# Nanobody replacements against a DUF2249 domain

The target is a DUF2249 domain-containing protein from Actinomycetes.

Target sequence: MNLPLVDASKGPSIPTLNASEIPHAVRHGAIHGALGTLNVGESMILIAPHDPLPLLKEVDQREESFTREYLKKEPKEVHIKFTRTA

Starting nanobody binder, numbered sequentially along the chain: QVQLQESGGGLVQAGGSLRLSCAASGRTSGIIMMGWFRQAPGTEREFVAAIFWRGGDTYYADSVKGRFTISIDKAKNTVYLQMNSLKPEDTAVYYCAAFAFYPGSNSTTYWGQGTQVTVSS

In silico complex, binder last:
Amino acid sequence: MNLPLVDASKGPSIPTLNASEIPHAVRHGAIHGALGTLNVGESMILIAPHDPLPLLKEVDQREESFTREYLKKEPKEVHIKFTRTA
Amino acid sequence: QVQLQESGGGLVQAGGSLRLSCAASGRTSGIIMMGWFRQAPGTEREFVAAIFWRGGDTYYADSVKGRFTISIDKAKNTVYLQMNSLKPEDTAVYYCAAFAFYPGSNSTTYWGQGTQVTVSS
């Protein structure tokens, strides 16, 4: 059995992007940029101040495939985990 | 951590041009977007322009469209802002910003120290 893998970066912390820290004018572009860094099987968490329905529609139009899971869904704070599947 | 160093500011007459540069060093592999903001005394910091590192898409504030051009040199980890047709209302401290996304951490915006641009009439 070979144990060459270093998976410290794959521990319990999933990369998290807080949309409220991004200027509104570039917010969707930055989120799409972050999604584009994910390889198949990798995940990120988006924190948003509202359910980002327009963004979700854009994500569904990408060539890559993502699943998503609401980790928190409150009127003023939404956490969505995106996982690239293809 | 990312360190940003702006340069290219100065005094210029209205109608003139300046080119700002911002060199990034450190953990630059996580940068997904770089851009410029500006702040005049007594005002809030306002967005000027940004460029998406992968793909090169650009975004501009309405007040600078057609006059300013943002570009990158990936080999030098440097973003540029070409400012043409400058007006006195463009007078501000211009800040470079880098938006980065790393495994195992929250997204982070890094800021430079600022470079003064003064446009005289």

Every structure and binding outcome here is a computed prediction, and none comes from an experiment.

## S to A at position 105, N to I at 106, T to K at 108

These binder residues lie in CDR3, and their contacts are unknown because the starting design cannot be placed reliably on the target. Do the replacements improve, impair or maintain predicted binding?

They are predicted to improve it, and this design becomes the parent sequence. A105 forms a backbone hydrogen bond with target T16, I106 rests against target V6, and K108 finds no steady partner. A less polar loop may settle more readily here, though no replacement can be credited alone.

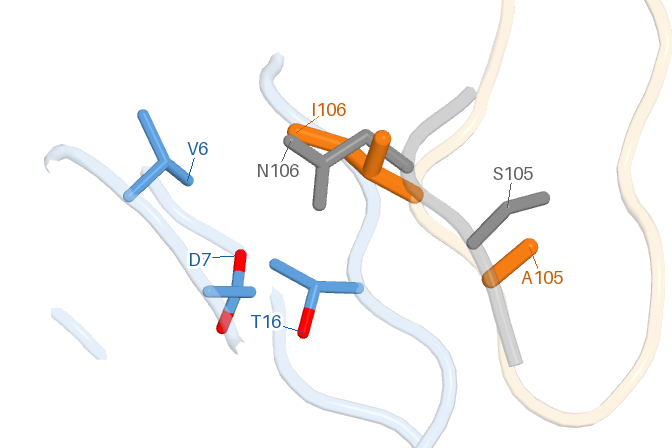
N to I at 106 and S to A at 105 with target V6, D7 and T16 (old side chains gray, new ones orange, target residues blue). The close-ups each come from a single predicted structure, whose polar contacts are dashed; the text counts only contacts that most of the models share.

## F to L at position 99

In CDR3, F99 contacts target L17, I22 and A30. Is it true that leucine would impair recognition?

No, predicted recognition stays about steady, and the parent sequence stands. L99 loses A30 but keeps L17 and I22, suggesting that an aromatic ring is dispensable.

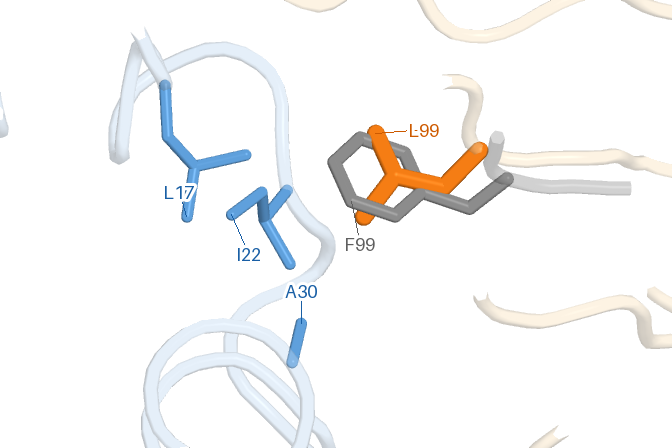
F to L at 99 with target L17, I22 and A30.

## F to V at position 52

In CDR2, F52 lies against G29 and A30 on the target's helix. Does valine enhance predicted binding?

Yes, predicted binding improves, and V52 is carried forward. It only grazes target G29 and G33, while binder F99 trades target L17 and A30 for P23 and V26. Removing bulk may let the binder sit more comfortably against the helix.

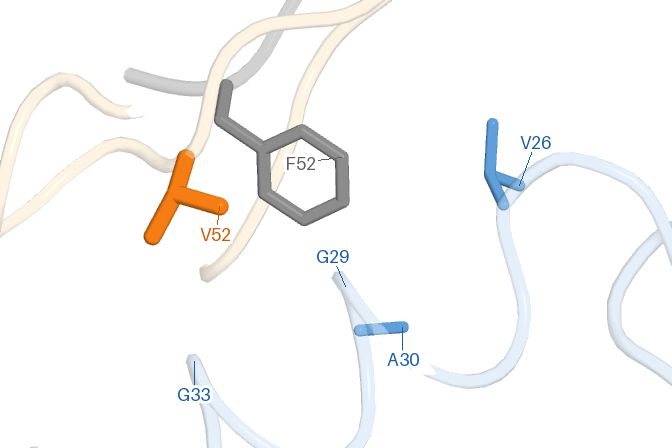
F to V at 52 with target V26, G29, A30 and G33.

## Y to E at position 102, G to L at 104, K to R at 108

In CDR3, Y102 brushes target P15, G104 hydrogen-bonds to target S13, and K108 has no steady contact. Do the replacements make the binder less effective?

Yes, it is predicted to be less effective, so they are dropped. E102 and R108 find no partner, L104 meets target P12 but loses the hydrogen bond, and binder I106 leaves target T16. The loop may need glycine's flexibility.

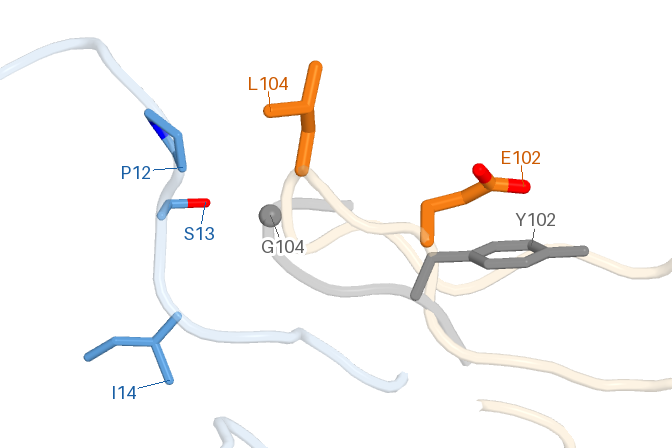
G to L at 104 and Y to E at 102 with target P12, S13 and I14.

## Y to N at position 59, F to Y at 101, A to I at 105

Y59 in CDR2 touches target G29. In CDR3, F101 nestles among target P15, T16, L17, A34 and M44, and A105 bonds to the T16 backbone. Will predicted binding improve, decline or hold?

It is expected to decline sharply, and the parent sequence stays. No reliable placement emerges. A hydroxyl in the largely nonpolar site around 101 could be costly, but either other replacement may contribute.

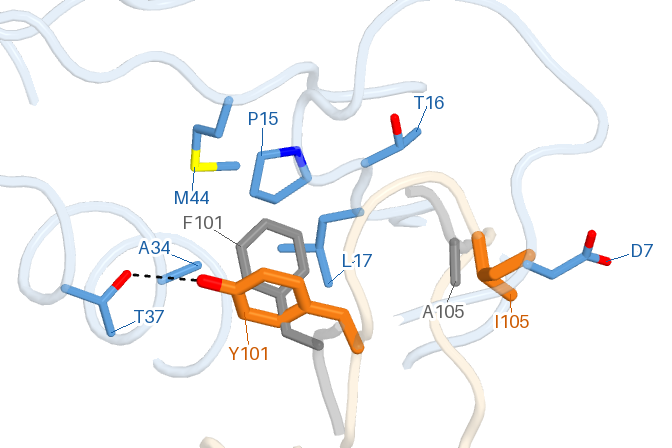
F to Y at 101 and A to I at 105 with target residues including P15, T16, L17 and A34.

## R to H at position 54

In CDR2, R54 leans on target G36 and hydrogen-bonds to its backbone. Would histidine impair recognition?

Yes, predicted recognition is impaired, and arginine stays. H54 makes no steady contact, perhaps because it is too short to reach G36 in this parent sequence.

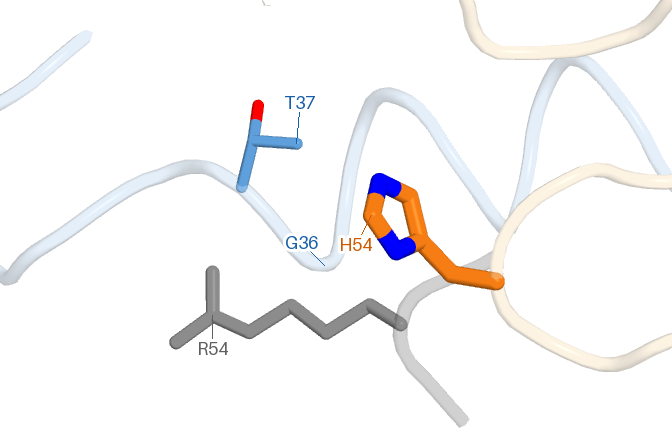
R to H at 54 with target G36 and T37.

## F to T at position 101, G to D at 104, I to V at 106

F101 occupies the site around target P15, L17 and A34, G104 bonds to target S13, and I106 touches target T16. Does this design enhance predicted binding?

No, predicted binding falls, and the design is set aside. Its position on the target is uncertain. Shrinking hydrophobic side chains and replacing a flexible glycine could each unsettle CDR3.

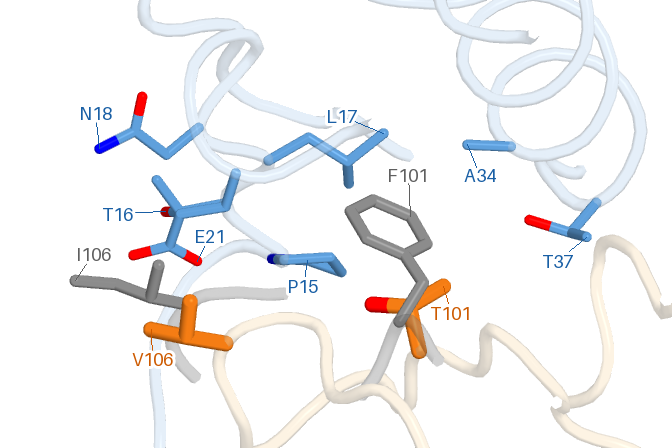
F to T at 101 and I to V at 106 with target residues including P15, T16, L17 and A34.

## F to Y at position 99

F99 now touches target I22, P23 and V26. Does tyrosine make the binder less effective?

Yes, less effective in the prediction, so F99 stays. Y99 contacts target L17, I22 and A30 and hydrogen-bonds to the N18 backbone. However, binder I32 loses target A30, and binder T109 loses its bond to target E21. Accommodating the hydroxyl may cost more than its bond repays.

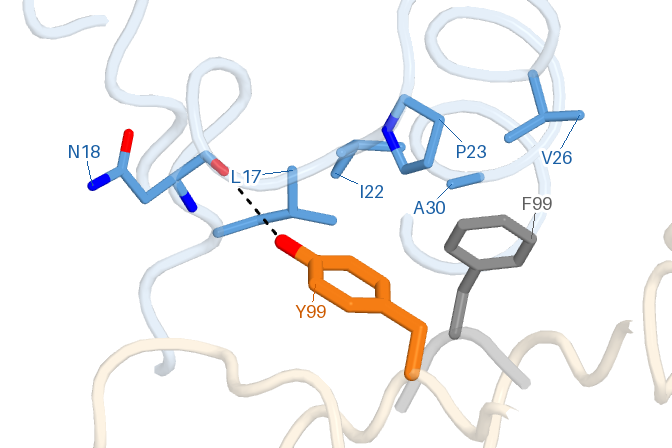
F to Y at 99 with target L17, N18, I22, P23, V26 and A30.

## F to L at position 101

F101 touches target P15, T16, L17, A34 and M44. Does leucine improve, impair or maintain predicted binding?

It is predicted to improve binding greatly and joins the parent sequence. L101 keeps all those partners except M44. Binder G104 gains a backbone hydrogen bond with target I14, although binder T109 loses its bond to target E21. A smaller, still hydrophobic side chain may let CDR3 align better with the target's backbone.

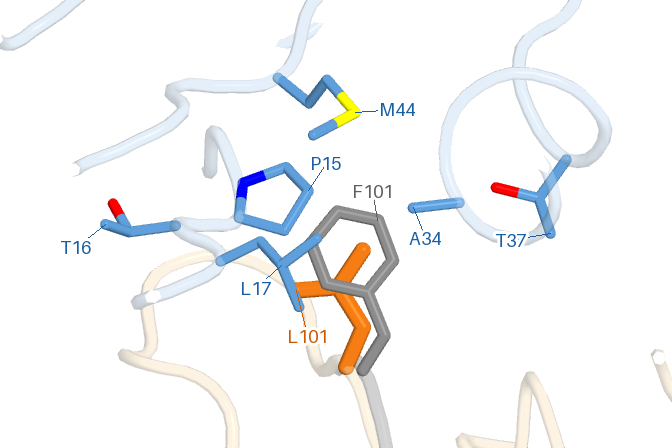
F to L at 101 with target P15, T16, L17, A34, T37 and M44.

## M to V at position 33

In CDR1, M33 spans target V26, G29 and A30. Is it true that valine would impair recognition?

No, predicted recognition barely changes, and M33 stays. V33 reaches only A30 and binder L101 loses target A34, but binder A50 and R54 gain target V26 and G36 respectively. These shifts may cancel out.

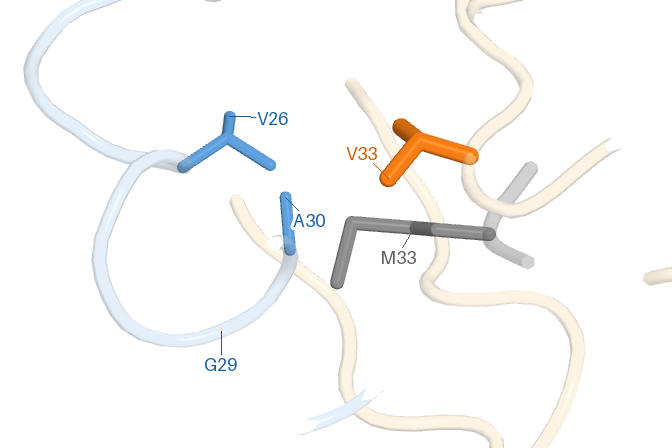
M to V at 33 with target V26, G29 and A30.

## R to G at position 54, P to K at 103, K to P at 108

In this model of the parent sequence, R54 touches target T37, P103 touches target S13, and K108 skims target E21. Do the replacements enhance predicted binding?

No, predicted binding drops steeply, and they are discarded. With no dependable placement, contacts cannot explain the result. Removing one proline and adding another may reshape CDR3, while G54 has no side chain to offer the helix.

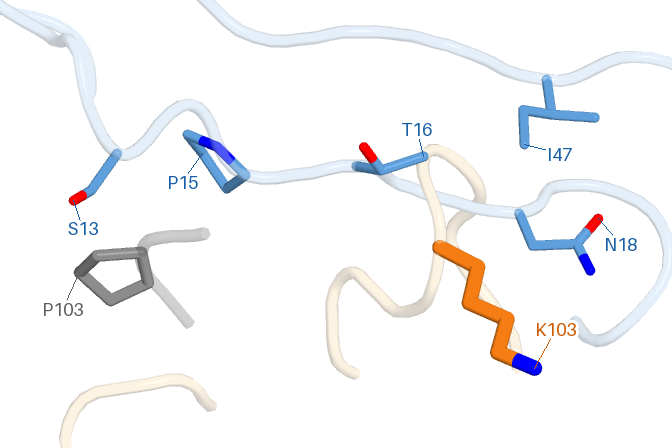
P to K at 103, laid onto the parent sequence's pose, with target S13, P15, T16, N18 and I47.

## R to F at position 54, Y to F at 59, L to T at 101

R54 touches target T37, Y59 touches target G29, and L101 contacts target P15, T16, L17 and A34. Is the binder less effective after these replacements?

Yes, it is predicted to be far less effective, and the parent sequence stands. Again the binder cannot be placed reliably. Both designs with T101 share this problem, hinting that it is too small or polar, though neither isolates it.

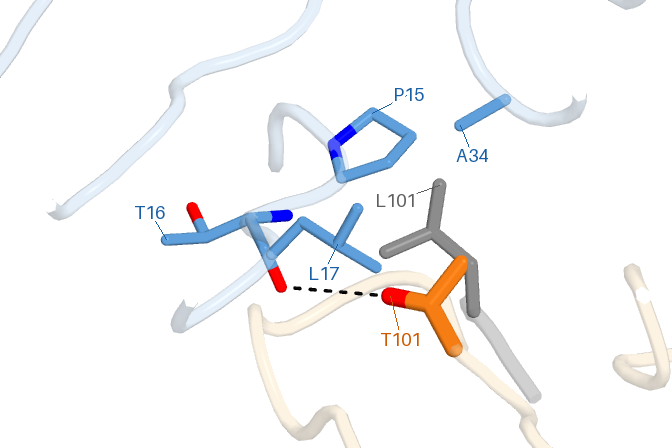
L to T at 101 with target P15, T16, L17 and A34.

## F to L at position 99, alongside V52 and L101

F99 contacts target I22, P23 and V26, and the parent sequence has changed at 52 and 101 since leucine was first tried. Does leucine now improve, impair or maintain predicted binding?

It is predicted to improve binding and is kept. L99 touches target L17 and I22, just as before. Its value seems to depend on the rest of the binder, perhaps because the smaller neighbors let it sit better.

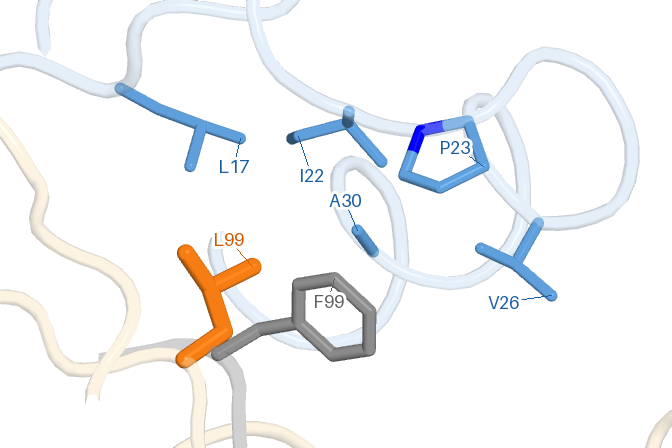
F to L at 99 with target L17, I22, P23, V26 and A30.

## I to L at position 32, V to P at 52, G to N at 104

I32 in CDR1 touches target A34, V52 touches target G29, and G104 forms backbone hydrogen bonds with target S13 and I14. Would the replacements impair recognition?

Yes, predicted recognition suffers, so none is kept. L32 retains A34, but P52 loses steady contact, and binder M33 and Y59 also leave G29. N104 touches S13 without the backbone bonds. The fit appears to loosen at both the helix and the loop.

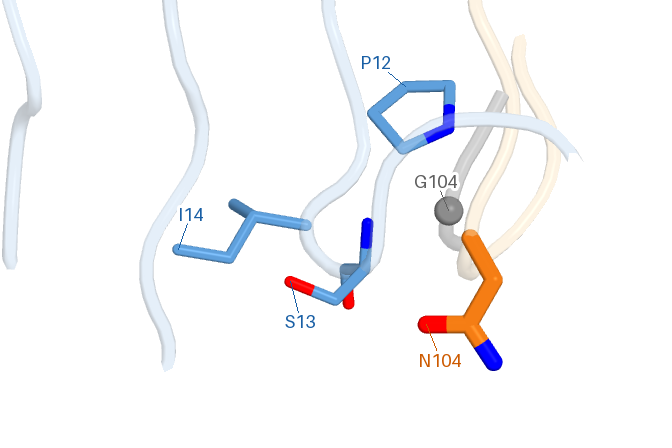
G to N at 104 with target P12, S13 and I14.

## M to V at position 33, W to L at 53, R to H at 54

M33 covers target V26, G29 and A30, W53 in CDR2 has no steady contact, and R54 here bonds to the target's G36 backbone. Does the combination enhance predicted binding?

Yes, predicted binding improves, and this becomes the parent sequence. V33 touches only A30, and L53 has no steady partner. H54 keeps the G36 bond and lies against target G33, G36 and T37. Binder F47 and A50 gain target P23 and V26 respectively, while binder I32 and L101 lose target A34.

Earlier, V33 alone was neutral and H54 alone was unfavorable. Smaller neighbors may now bring histidine within reach of the helix, but the credit cannot be divided.

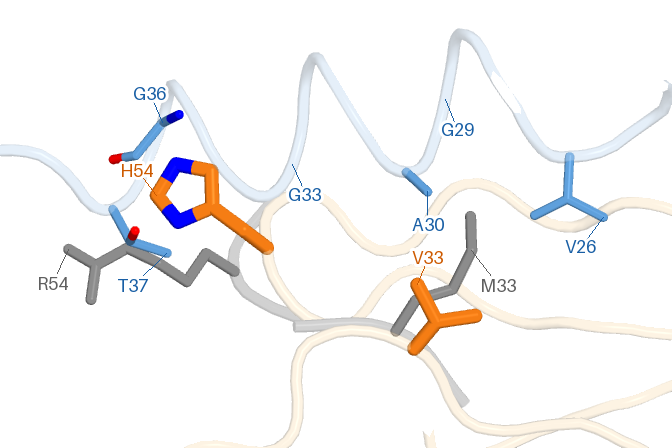
R to H at 54 and M to V at 33 with target V26, G29, A30, G33, G36 and T37.

## L to F at position 101, P to K at 103, I to P at 106

L101 contacts target P15, T16 and L17, P103 touches target S13, and I106 touches target T16 and N18. Do the replacements make the binder less effective?

Yes, far less effective by prediction, and they are dropped. F101 adds target A34 and M44, and K103 forms a salt bridge with target E42. Yet P106 only grazes T16, and binder H54 loses its G36 bond and its contacts with target G33 and T37. The new contacts may come at the price of a poorer overall fit.

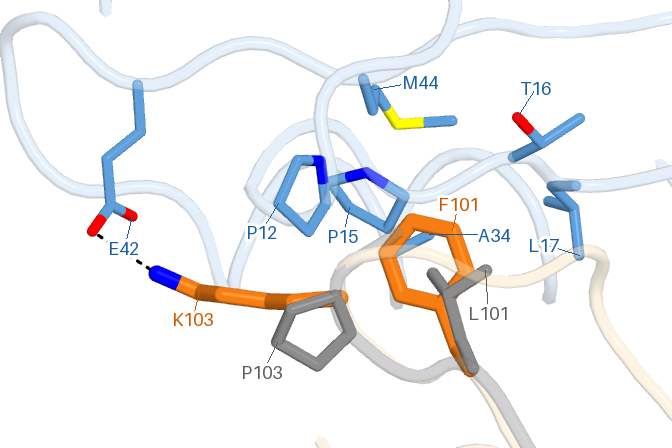
L to F at 101 and P to K at 103 with target residues including P15, L17, A34, E42 and M44.

## Y to N at position 59, G to R at 104, A to L at 105

Y59 rests on target V26 and G29, while G104 and A105 form backbone hydrogen bonds with target I14 and T16 respectively. Will predicted binding improve, decline or hold?

It is expected to decline sharply, leaving the parent sequence unchanged. N59 bonds to the target's A25 backbone, but R104 and L105 lose their backbone bonds and only skim the target. Binder H54 also loses its G36 bond. Larger side chains may prevent the close approach that backbone pairing requires.

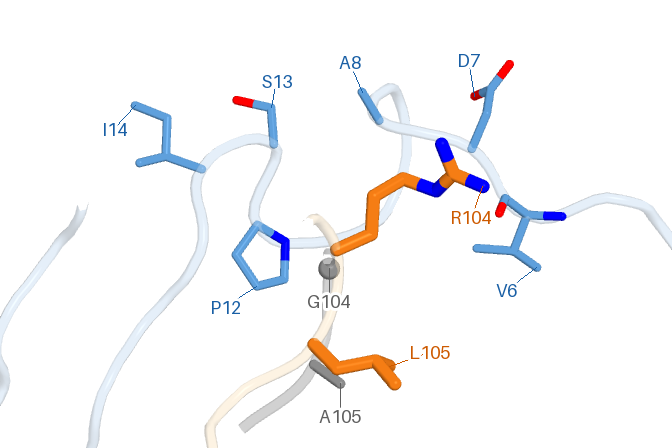
G to R at 104 and A to L at 105 with target residues including V6, P12, S13 and I14.

## V to I at position 52, L to F at 99, I to G at 106

V52 touches target G29, L99 touches target I22, and I106 touches target T16 and N18. Is it true that these replacements would impair recognition?

Yes, predicted recognition is greatly impaired, and the design is set aside. I52 keeps G29 and F99 adds target L17, but G106 hardly reaches T16. Binder G104 and A105 lose their backbone bonds, suggesting that I106 may brace that stretch, although the other replacements could share responsibility.

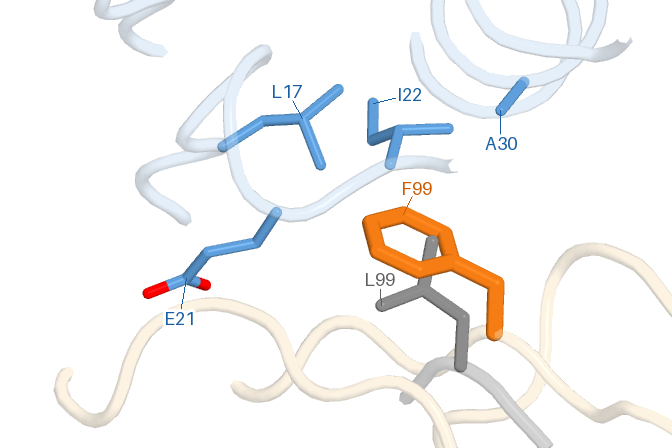
L to F at 99 with target L17, E21, I22 and A30.

## S to A at position 107

In CDR3, S107 pairs with the target's T16 backbone, touches L17 and hydrogen-bonds to the N18 backbone. Does alanine enhance predicted binding?

No, predicted binding falls, and serine stays. A107 keeps T16 and L17 but loses the N18 bond. Binder L101, I106 and H54 also lose target T16, N18 and T37 respectively. The serine hydroxyl probably helps hold CDR3 against the strand.

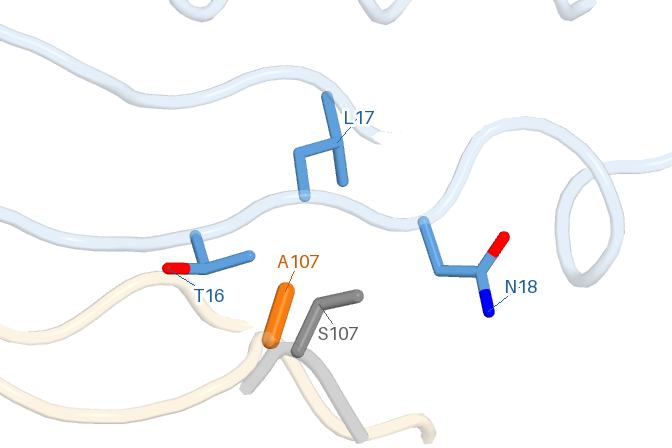
S to A at 107 with target T16, L17 and N18.

## The overall best design

The best design carries V33, V52, L53, H54, L99, L101, A105, I106 and K108. It is predicted to bind far better than the start, with a confidently modelled interface.

Final sequence: QVQLQESGGGLVQAGGSLRLSCAASGRTSGIIVMGWFRQAPGTEREFVAAIVLHGGDTYYADSVKGRFTISIDKAKNTVYLQMNSLKPEDTAVYYCAALALYPGAISKTYWGQGTQVTVSS

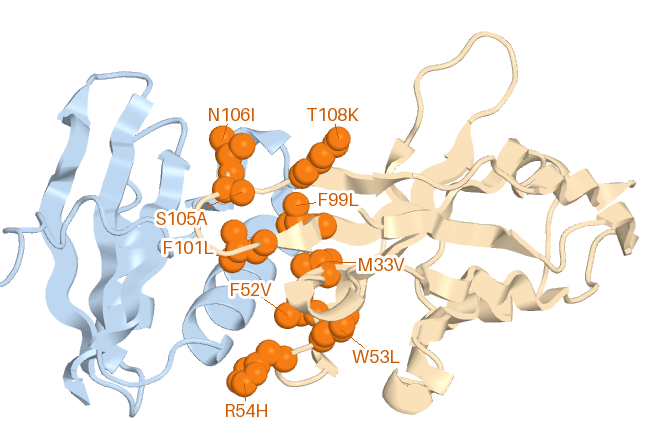
The whole final complex, with the target pale blue, the binder pale orange and side chains that differ from the start as orange spheres.

## What the predictions favor for this target

Along the target's loop and strand from S13 to N18, the predictions favor a CDR3 that pairs backbone to backbone. That goes with small binder residues at 104 and 105, proline at 103, a hydrophobic isoleucine at 106 and a serine hydroxyl at 107. Leucine is preferred to phenylalanine at binder 101, against target P15 to L17, and, once V52 and L101 are present, at binder 99, against target I22.

The target's helix presents small residues at G29, A30, G33 and G36. It suits a compact valine at binder 52 and accepts one at 33, with histidine at 54 favored only in the design that also carries V33 and L53. Binder A50, Y59 and framework F37 and F47 cover the patch from target P23 to G29.

The predictions argue against adding a hydroxyl at binder 99 or removing it at 107. On the weaker evidence of combined replacements, they also discourage polar residues at 101, bulk at 104 and 105, and glycine or proline at 106. A new hydrogen bond or salt bridge does not ensure better predicted binding when existing contacts are lost along the strand or helix.